The target is the Fe/S biogenesis protein NfuA from Tautonia.

Target sequence: MSQPDPCTSSGPGPDLRARIEEVLDQSVRPELRADGGDVELVGIDDDCIVQIRLSGACQGCSSAAIALTFQIEATVKDRIPEVRFLEPVP

Starting binder sequence: SSSLEVIHRLIDLAKELAKEAGVDAEEALEALRKMLLKMRKYFVERGMEEEFKKRALVMVKRFMRKQFRAKGISEEVIKKVEEALEKILQ

A model of the two together, with the target as the first chain:
């Protein structure tokens, strides 16, 4: 599958952040918050690599936090194919 | 090269390049090394070592670009830094 156009020439469109926040709110945050954690959308670079920060019970760079980051990535990319991948930040 | 060697070579070169450019990034690059080591375990366990190497390169390049831009380093120098890092995987 080819990547969508919004990140190939000008970086992310102005609504990409809002679309990612919506996916996080609908499909990610409820489960994280039930376990005492949360996720912050930190930024989106020009290549549509998305920076997130996990907080609370799921924070840090433990193996579980890394695995969770890539599960969140799968959820986000399923809804928003132009997202290239997620990068955890400290 | 193993993914472990790739991490150490990327971080060690990034530290050398930052030092040559007068950019103080030593502590932040050590934090990035620790995060990459944890990510490596996740990817290697799943047979994704080659994908991990590509992600590690992107993450270190993005880190250096951000650090150098914050210090006003020219885009020409940043491009040379990124090219030097790319050679580690080539």
């Amino acid at each position: 599958m080819s990547q969508p156009d919004p990140c190939t020439s000008s970086g992310p469109g102005p609504d990409l952040r809002a679309r990612i926040e919506e996916v996080l709110d609908q499909s990610v945050r409820p489960e994280l918050r039930a376990d005492g954690g949360d996720v912050e959308l930190v930024g989106i670079d020009d290549d549509c690599i998305v920076q997130i920060r996990l907080s609370g019970a799921c924070q840090g760079c433990s193996s579980a936090a890394i695995a969770l980051t890539f599960q969140i990535e799968a959820t986000v990319k399923d809804r928003i194919p132009e997202v290239r991948f997620l990068e955890p930040v400290p | 090269s193993s993914s472990l060697e790739v991490i150490h070579r990327l971080i060690d070169l990034a530290k050398e390049l930052a030092k040559e450019a007068g950019v103080d990034a030593e502590e932040a690059l050590e934090a990035l090394r620790k995060m990459l080591l944890k990510m490596r375990k996740y990817f290697v366990e799943r047979g994704m070592e080659e994908e991990f190497k590509k992600r590690a390169l992107v993450m270190v390049k993005r880190f250096m670009r951000k650090q150098f831009r914050a210090k006003g380093i020219s885009e020409e120098v940043i491009k040379k830094v990124e090219e030097a890092l790319e050679k580690i995987l080539q």

Every structure and every effect on binding described here is computed by a prediction model, not measured.

The first design carries K38G/M39S, in binder helix 2, and comes out behind the start in the prediction. In the starting complex, K38 rests against target loop residue C61 and M39 against I66 in the target's helix. The mutant cannot be placed on the target reliably. Both mutations strip away nonpolar surface, and glycine also tends to loosen a helix, so either could be responsible. The start remains the working design.

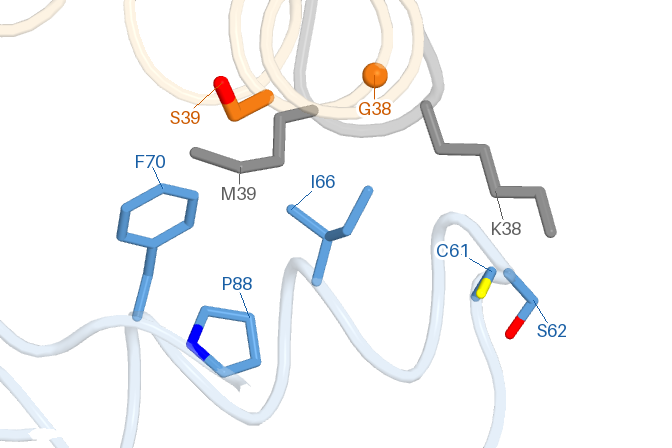
K38G/M39S near target C61, I66 and F70, with old side chains in gray, new ones in orange and target residues in blue. Here and below, any dashes link polar atoms that lie close in one sampled model; the text goes by what most predictions agree on, which may be fewer bonds.

With M39F/F43R, also in helix 2, predicted binding is weaker, and the pair is dropped. The original M39 and F43 cover target I66 and F70, respectively, whereas the mutant has no dependable docked position. A rigid ring may fit poorly where methionine could bend, and arginine brings a charge to a hydrophobic patch.

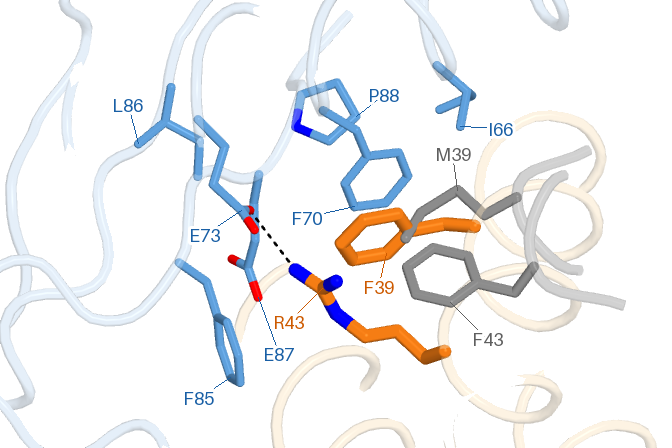
M39F/F43R with target I66, F70 and E73.

R62N/R65N, in helix 3, leaves predicted affinity about the same. R62 forms salt bridges with target D45 and E87 and a hydrogen bond with Q51, while the short, neutral N62 only grazes D45, I49 and E87. Position 65 has no lasting contact either way. Binder K38 gains a hydrogen bond to the backbone of target C61, which may compensate, or the salt bridges may be worth little, as is common for those exposed to water. The working design is unchanged.

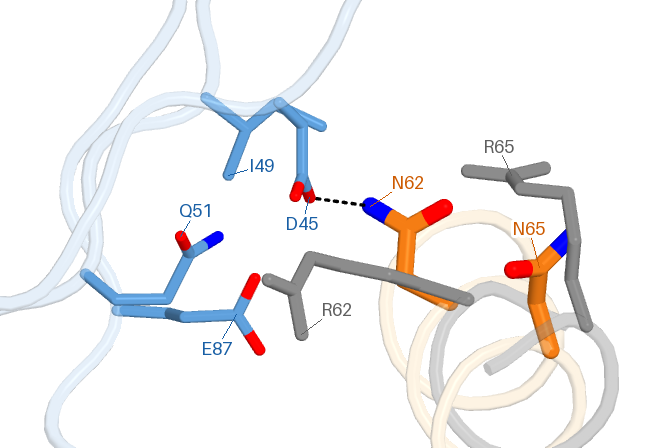
R62N/R65N with target D45, I49, Q51 and E87.

F43Q/R55E is predicted to destabilize the complex and is not kept. F43, in helix 2, lies against target F70, and R55, in helix 3, pairs with target E73 while leaning on F85. The mutant's placement is uncertain. Glutamine is a more polar partner for F70, and glutamate would face a like charge at E73, so both are plausible causes.

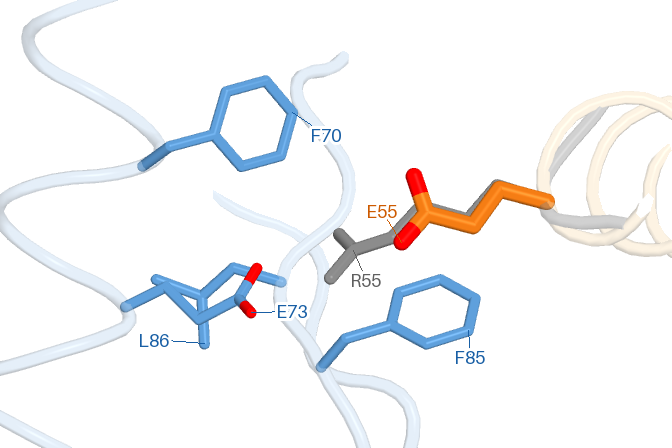
R55E, overlaid on the earlier design's pose, with target F70, E73 and F85.

For K19R/K79R, the prediction is essentially level with the working design, which stays in place. These positions, in helices 1 and 4, make no sustained contact with the target before or after, and both keep their positive charge. Binder R62 settles against target D45 without evident benefit.

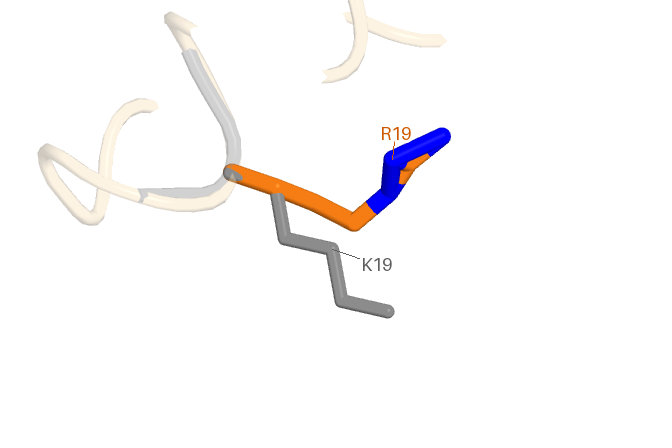
K19R, with no target residue close enough to be drawn.

The R55V/V58Y design, mutated in helix 3, is expected to be a weaker binder and is set aside. R55 and V58 both touch target strand residue F85, and R55 also supplies the salt bridge to E73. No convincing arrangement emerges for the mutant. Valine cannot replace that charge pairing, and tyrosine may be too bulky for the space beside F85.

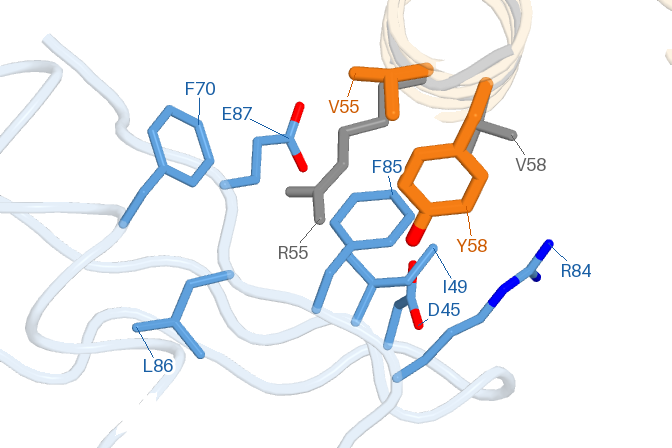
R55V/V58Y, overlaid on the earlier design's pose, with target F70, R84 and F85.

L32Y/M35L, in helix 2, comes out ahead in the prediction. L32 has no regular partner on the target and M35 only brushes target P88. After the change, Y32 reaches target P90, and L35 sits among C61, P88 and P90. Binder R62 also moves against target D45. Proline rings offer good nonpolar surface to aromatic and aliphatic side chains, so the gain probably comes from extending the interface over the target's C-terminal end. This becomes the working design.

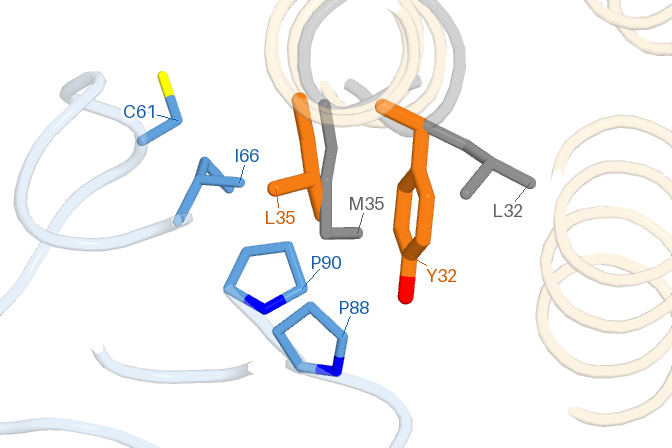
L32Y/M35L with target C61, P88 and P90.

Y32L/R55T makes predicted affinity much lower and is discarded. In helix 2 it removes the tyrosine that meets target P90, and in helix 3 the arginine that engages E73 and F85. The model cannot settle on a binding mode. Since the starting design docks well with L32, suspicion falls more on threonine, which is short and uncharged, although neither mutation is tested alone.

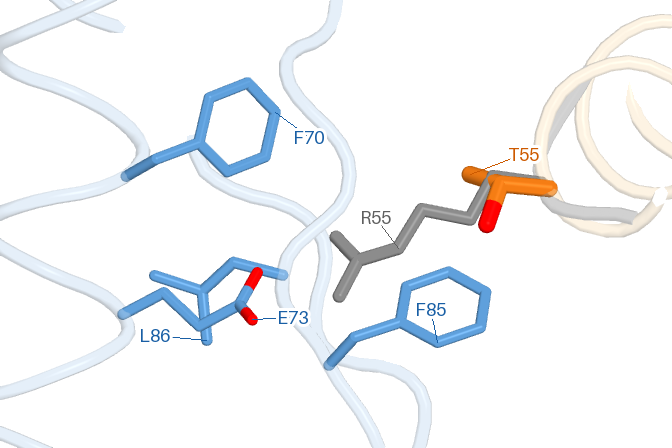
R55T, overlaid on the earlier design's pose, with target F70, E73 and F85.

With K38G/R62E, predicted binding is far weaker, so the working design stands. At this stage K38, in helix 2, lies across target C61 and I66, and R62, in helix 3, pairs with D45 and E87. The mutant's position is unresolved. A neutral residue at 62 was tolerated earlier, but glutamate would be expected to repel these acidic neighbors. K38G also appeared in the first design and may contribute again.

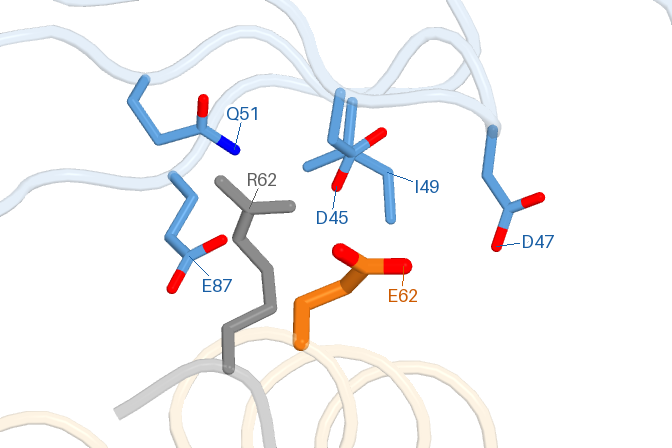
R62E with target D45, D47 and E87.

Y32M/L35M, in helix 2, falls behind in the prediction and is not adopted. Neither methionine keeps a regular hold on the target, so the contacts of Y32 with target P90 and of L35 with C61, P88 and P90 disappear. Binder M39 also leaves target P88 and Y42 leaves I66, while M59 picks up F85 and R62 picks up I49. Hydrophobicity alone seems insufficient here, and the more defined shapes of tyrosine and leucine may matter.

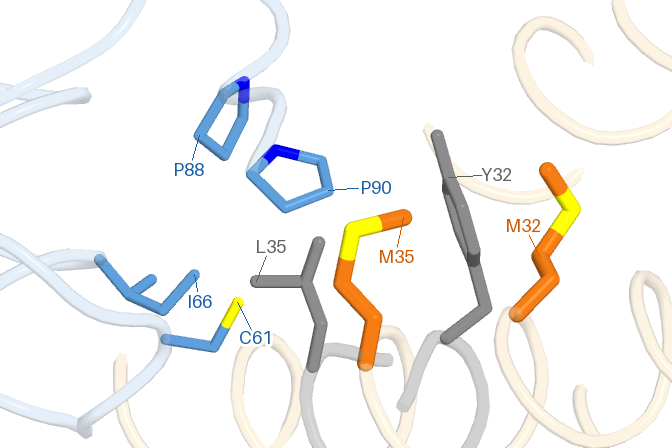
Y32M/L35M with target C61, P88 and P90.

Y32K/R55L is predicted to destabilize the complex severely and is dropped. Y32, in helix 2, had covered target P90, and R55, in helix 3, had held E73 and F85. The mutant yields no trustworthy complex. Leucine might still touch F85, but it cannot pair with E73. Designs with glutamate, valine, threonine or leucine at 55 have all lost ground, which suggests a need for arginine, though each carries a second mutation.

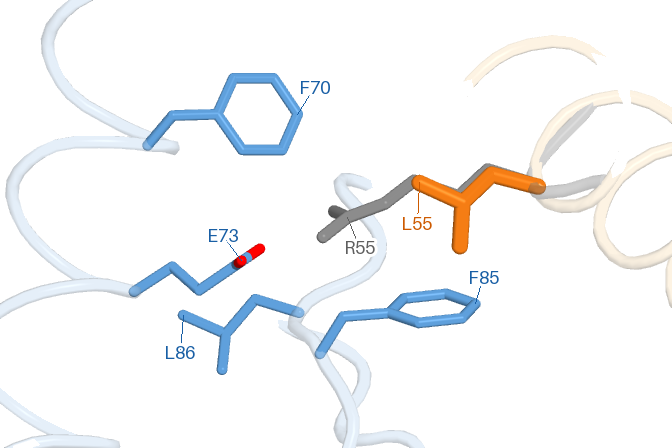
R55L, overlaid on the earlier design's pose, with target F70, E73 and F85.

For Y42N/R62K, predicted affinity is lower, and the working design is retained. Y42, in helix 2, spreads over I66, A67 and F70 on the target's helix, whereas N42 reaches only I66. In helix 3, K62 preserves the salt bridges to target D45 and E87 and adds contact with I49. Losing the broad aromatic surface at 42 is therefore the likelier cause.

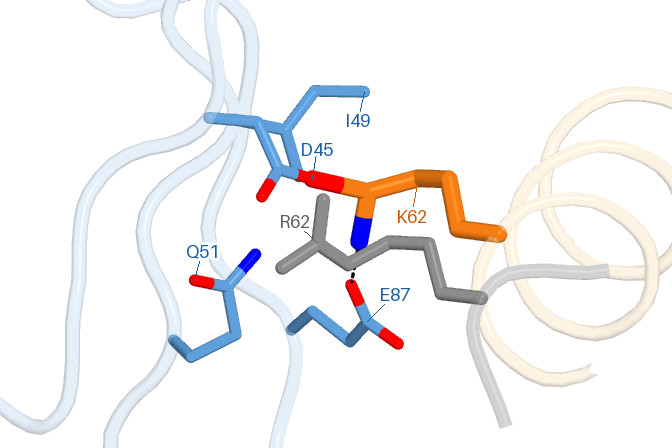
R62K with target D45, I49 and E87.

K38L/F43M, in helix 2, is expected to make a stronger binder. L38 keeps lysine's contacts with target C61 and I66 and adds S62, offering a nonpolar surface to an uncharged patch. M43 takes over the contact with target F70, so a ring is not required there. Elsewhere, binder Y32 trades target P90 for a hydrogen bond to E87, R55 gains F70, M59 gains F85, and M39 leaves P88. With so much rearrangement, neither mutation can take the credit alone. Both join the working design.

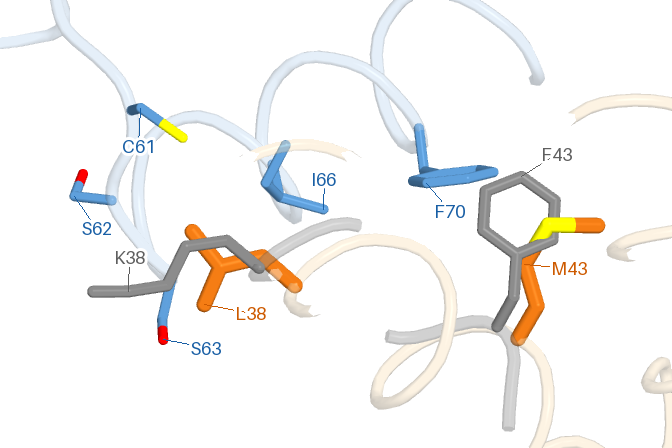
K38L/F43M with target C61, S62, I66 and F70.

With V58I/K87R, predicted binding is stronger, and both mutations are carried forward. In helix 3, V58 touches target F85, and the slightly longer I58 reaches R84 as well. Binder position 87, in helix 4, stays clear of the target as either residue. The added methyl group at 58 is the more plausible source of the gain, perhaps filling a small gap for which tyrosine was too large.

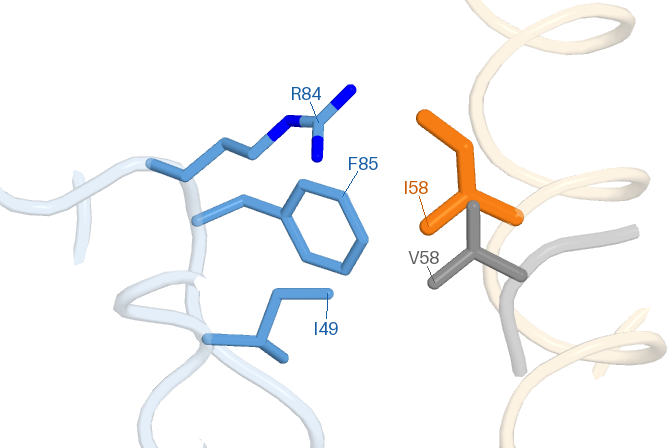
V58I with target I49, R84 and F85.

A31E/M59L is predicted to stabilize the complex and enters the working design. In helix 3, M59 lies against target F85 and E87, while L59 instead meets I49, another strand residue. Branched leucine may fit this aliphatic partner more snugly. Position 31, in helix 2, has no persistent target contact as alanine or glutamate, so the contacts do not show whether it contributes.

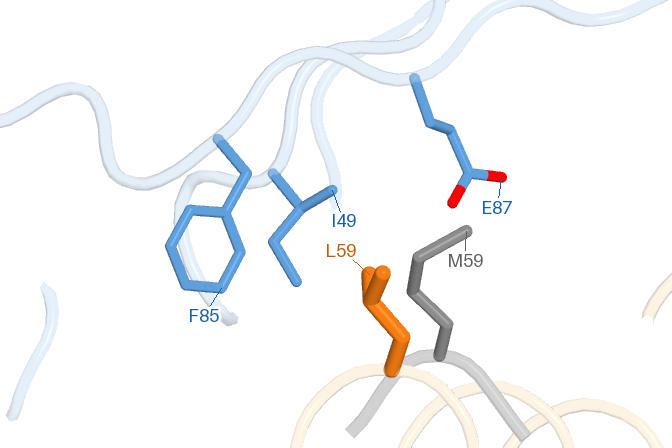
A31E/M59L is represented by M59L, shown with target I49, F85 and E87.

The L59F/R65E design, mutated in helix 3, comes out far behind in the prediction and is not kept. F59 gives up target I49 for F85 and E87, much as methionine was placed, and binder I58 loses target R84. In the working design R65 now forms a salt bridge with target loop residue D47, which E65 cannot make. Crowding by the ring and a negative charge near an acidic patch could each play a part.

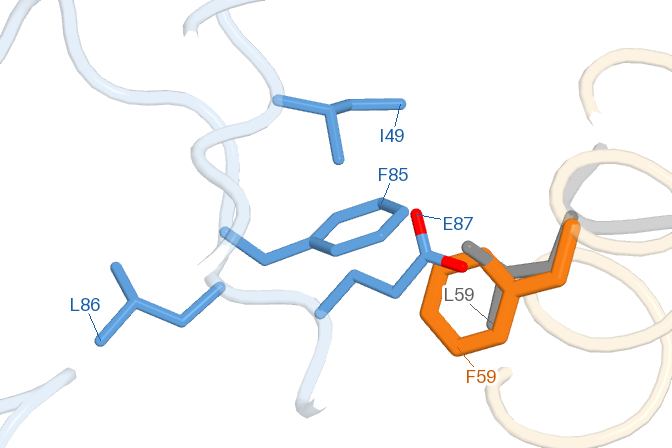
L59F with target I49, F85 and E87.

K19R/L35I gives much lower predicted affinity and leaves the working design as it is. Position 19, in helix 1, remains away from the target, and K19R was part of a neutral design earlier, which points to L35I. In helix 2, L35 rests on target P88, but I35 touches C61 instead, and binder L59 shifts from target I49 to E87. Isoleucine branches closer to the backbone than leucine does, which may disturb how the binder is seated.

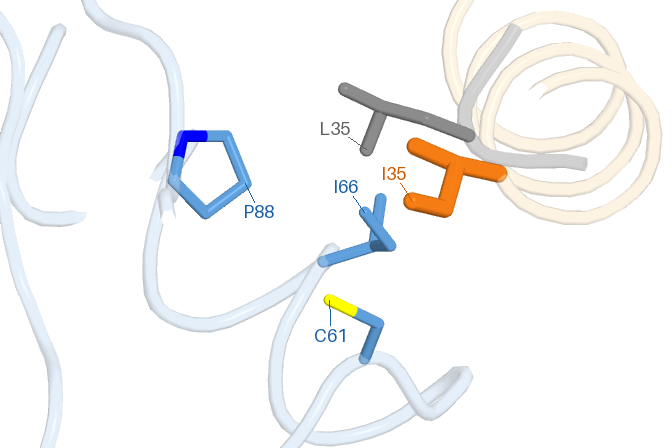
L35I with target C61, I66 and P88.

The best design overall carries A31E/L32Y/M35L/K38L/F43M/V58I/M59L/K87R. It is expected to be a much stronger binder than the start, and its interface is modelled with confidence.

Final binder sequence: SSSLEVIHRLIDLAKELAKEAGVDAEEALEEYRKLLLLMRKYMVERGMEEEFKKRALILVKRFMRKQFRAKGISEEVIKKVEEALERILQ

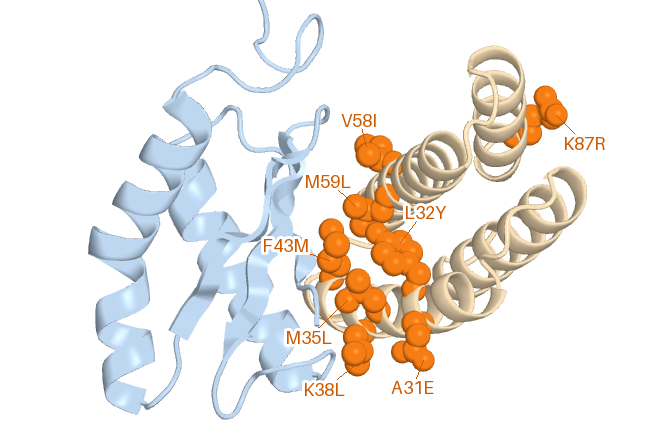
The whole final complex, with the target in pale blue, the binder in pale orange and side chains that differ from the start as orange spheres.

The predictions favor a largely nonpolar face on binder helix 2. Y42 spans target I66, A67 and F70, methionines at 39 and 43 also meet F70, and L38 covers C61, S62 and I66. Leucine at 35 suits target P88, and Y32 can hydrogen bond to E87.

On binder helix 3, they favor arginine at 55, which combines a salt bridge to target E73 with contact against F70 and F85. Medium-sized aliphatic residues do best beside it, with I58 against target R84 and F85 and L59 against I49. R62 and R65 complement target D45, E87 and D47, although asparagines at both positions made little difference in the starting design.

The predictions argue against acidic residues at binder positions 55, 62 and 65, large rings at 39, 58 and 59, small or polar replacements at 38, 39, 42 and 43, and methionine or isoleucine at 35. Because every design changes a pair of residues, these preferences are inferences, best supported where several designs agree, as at positions 35 and 55.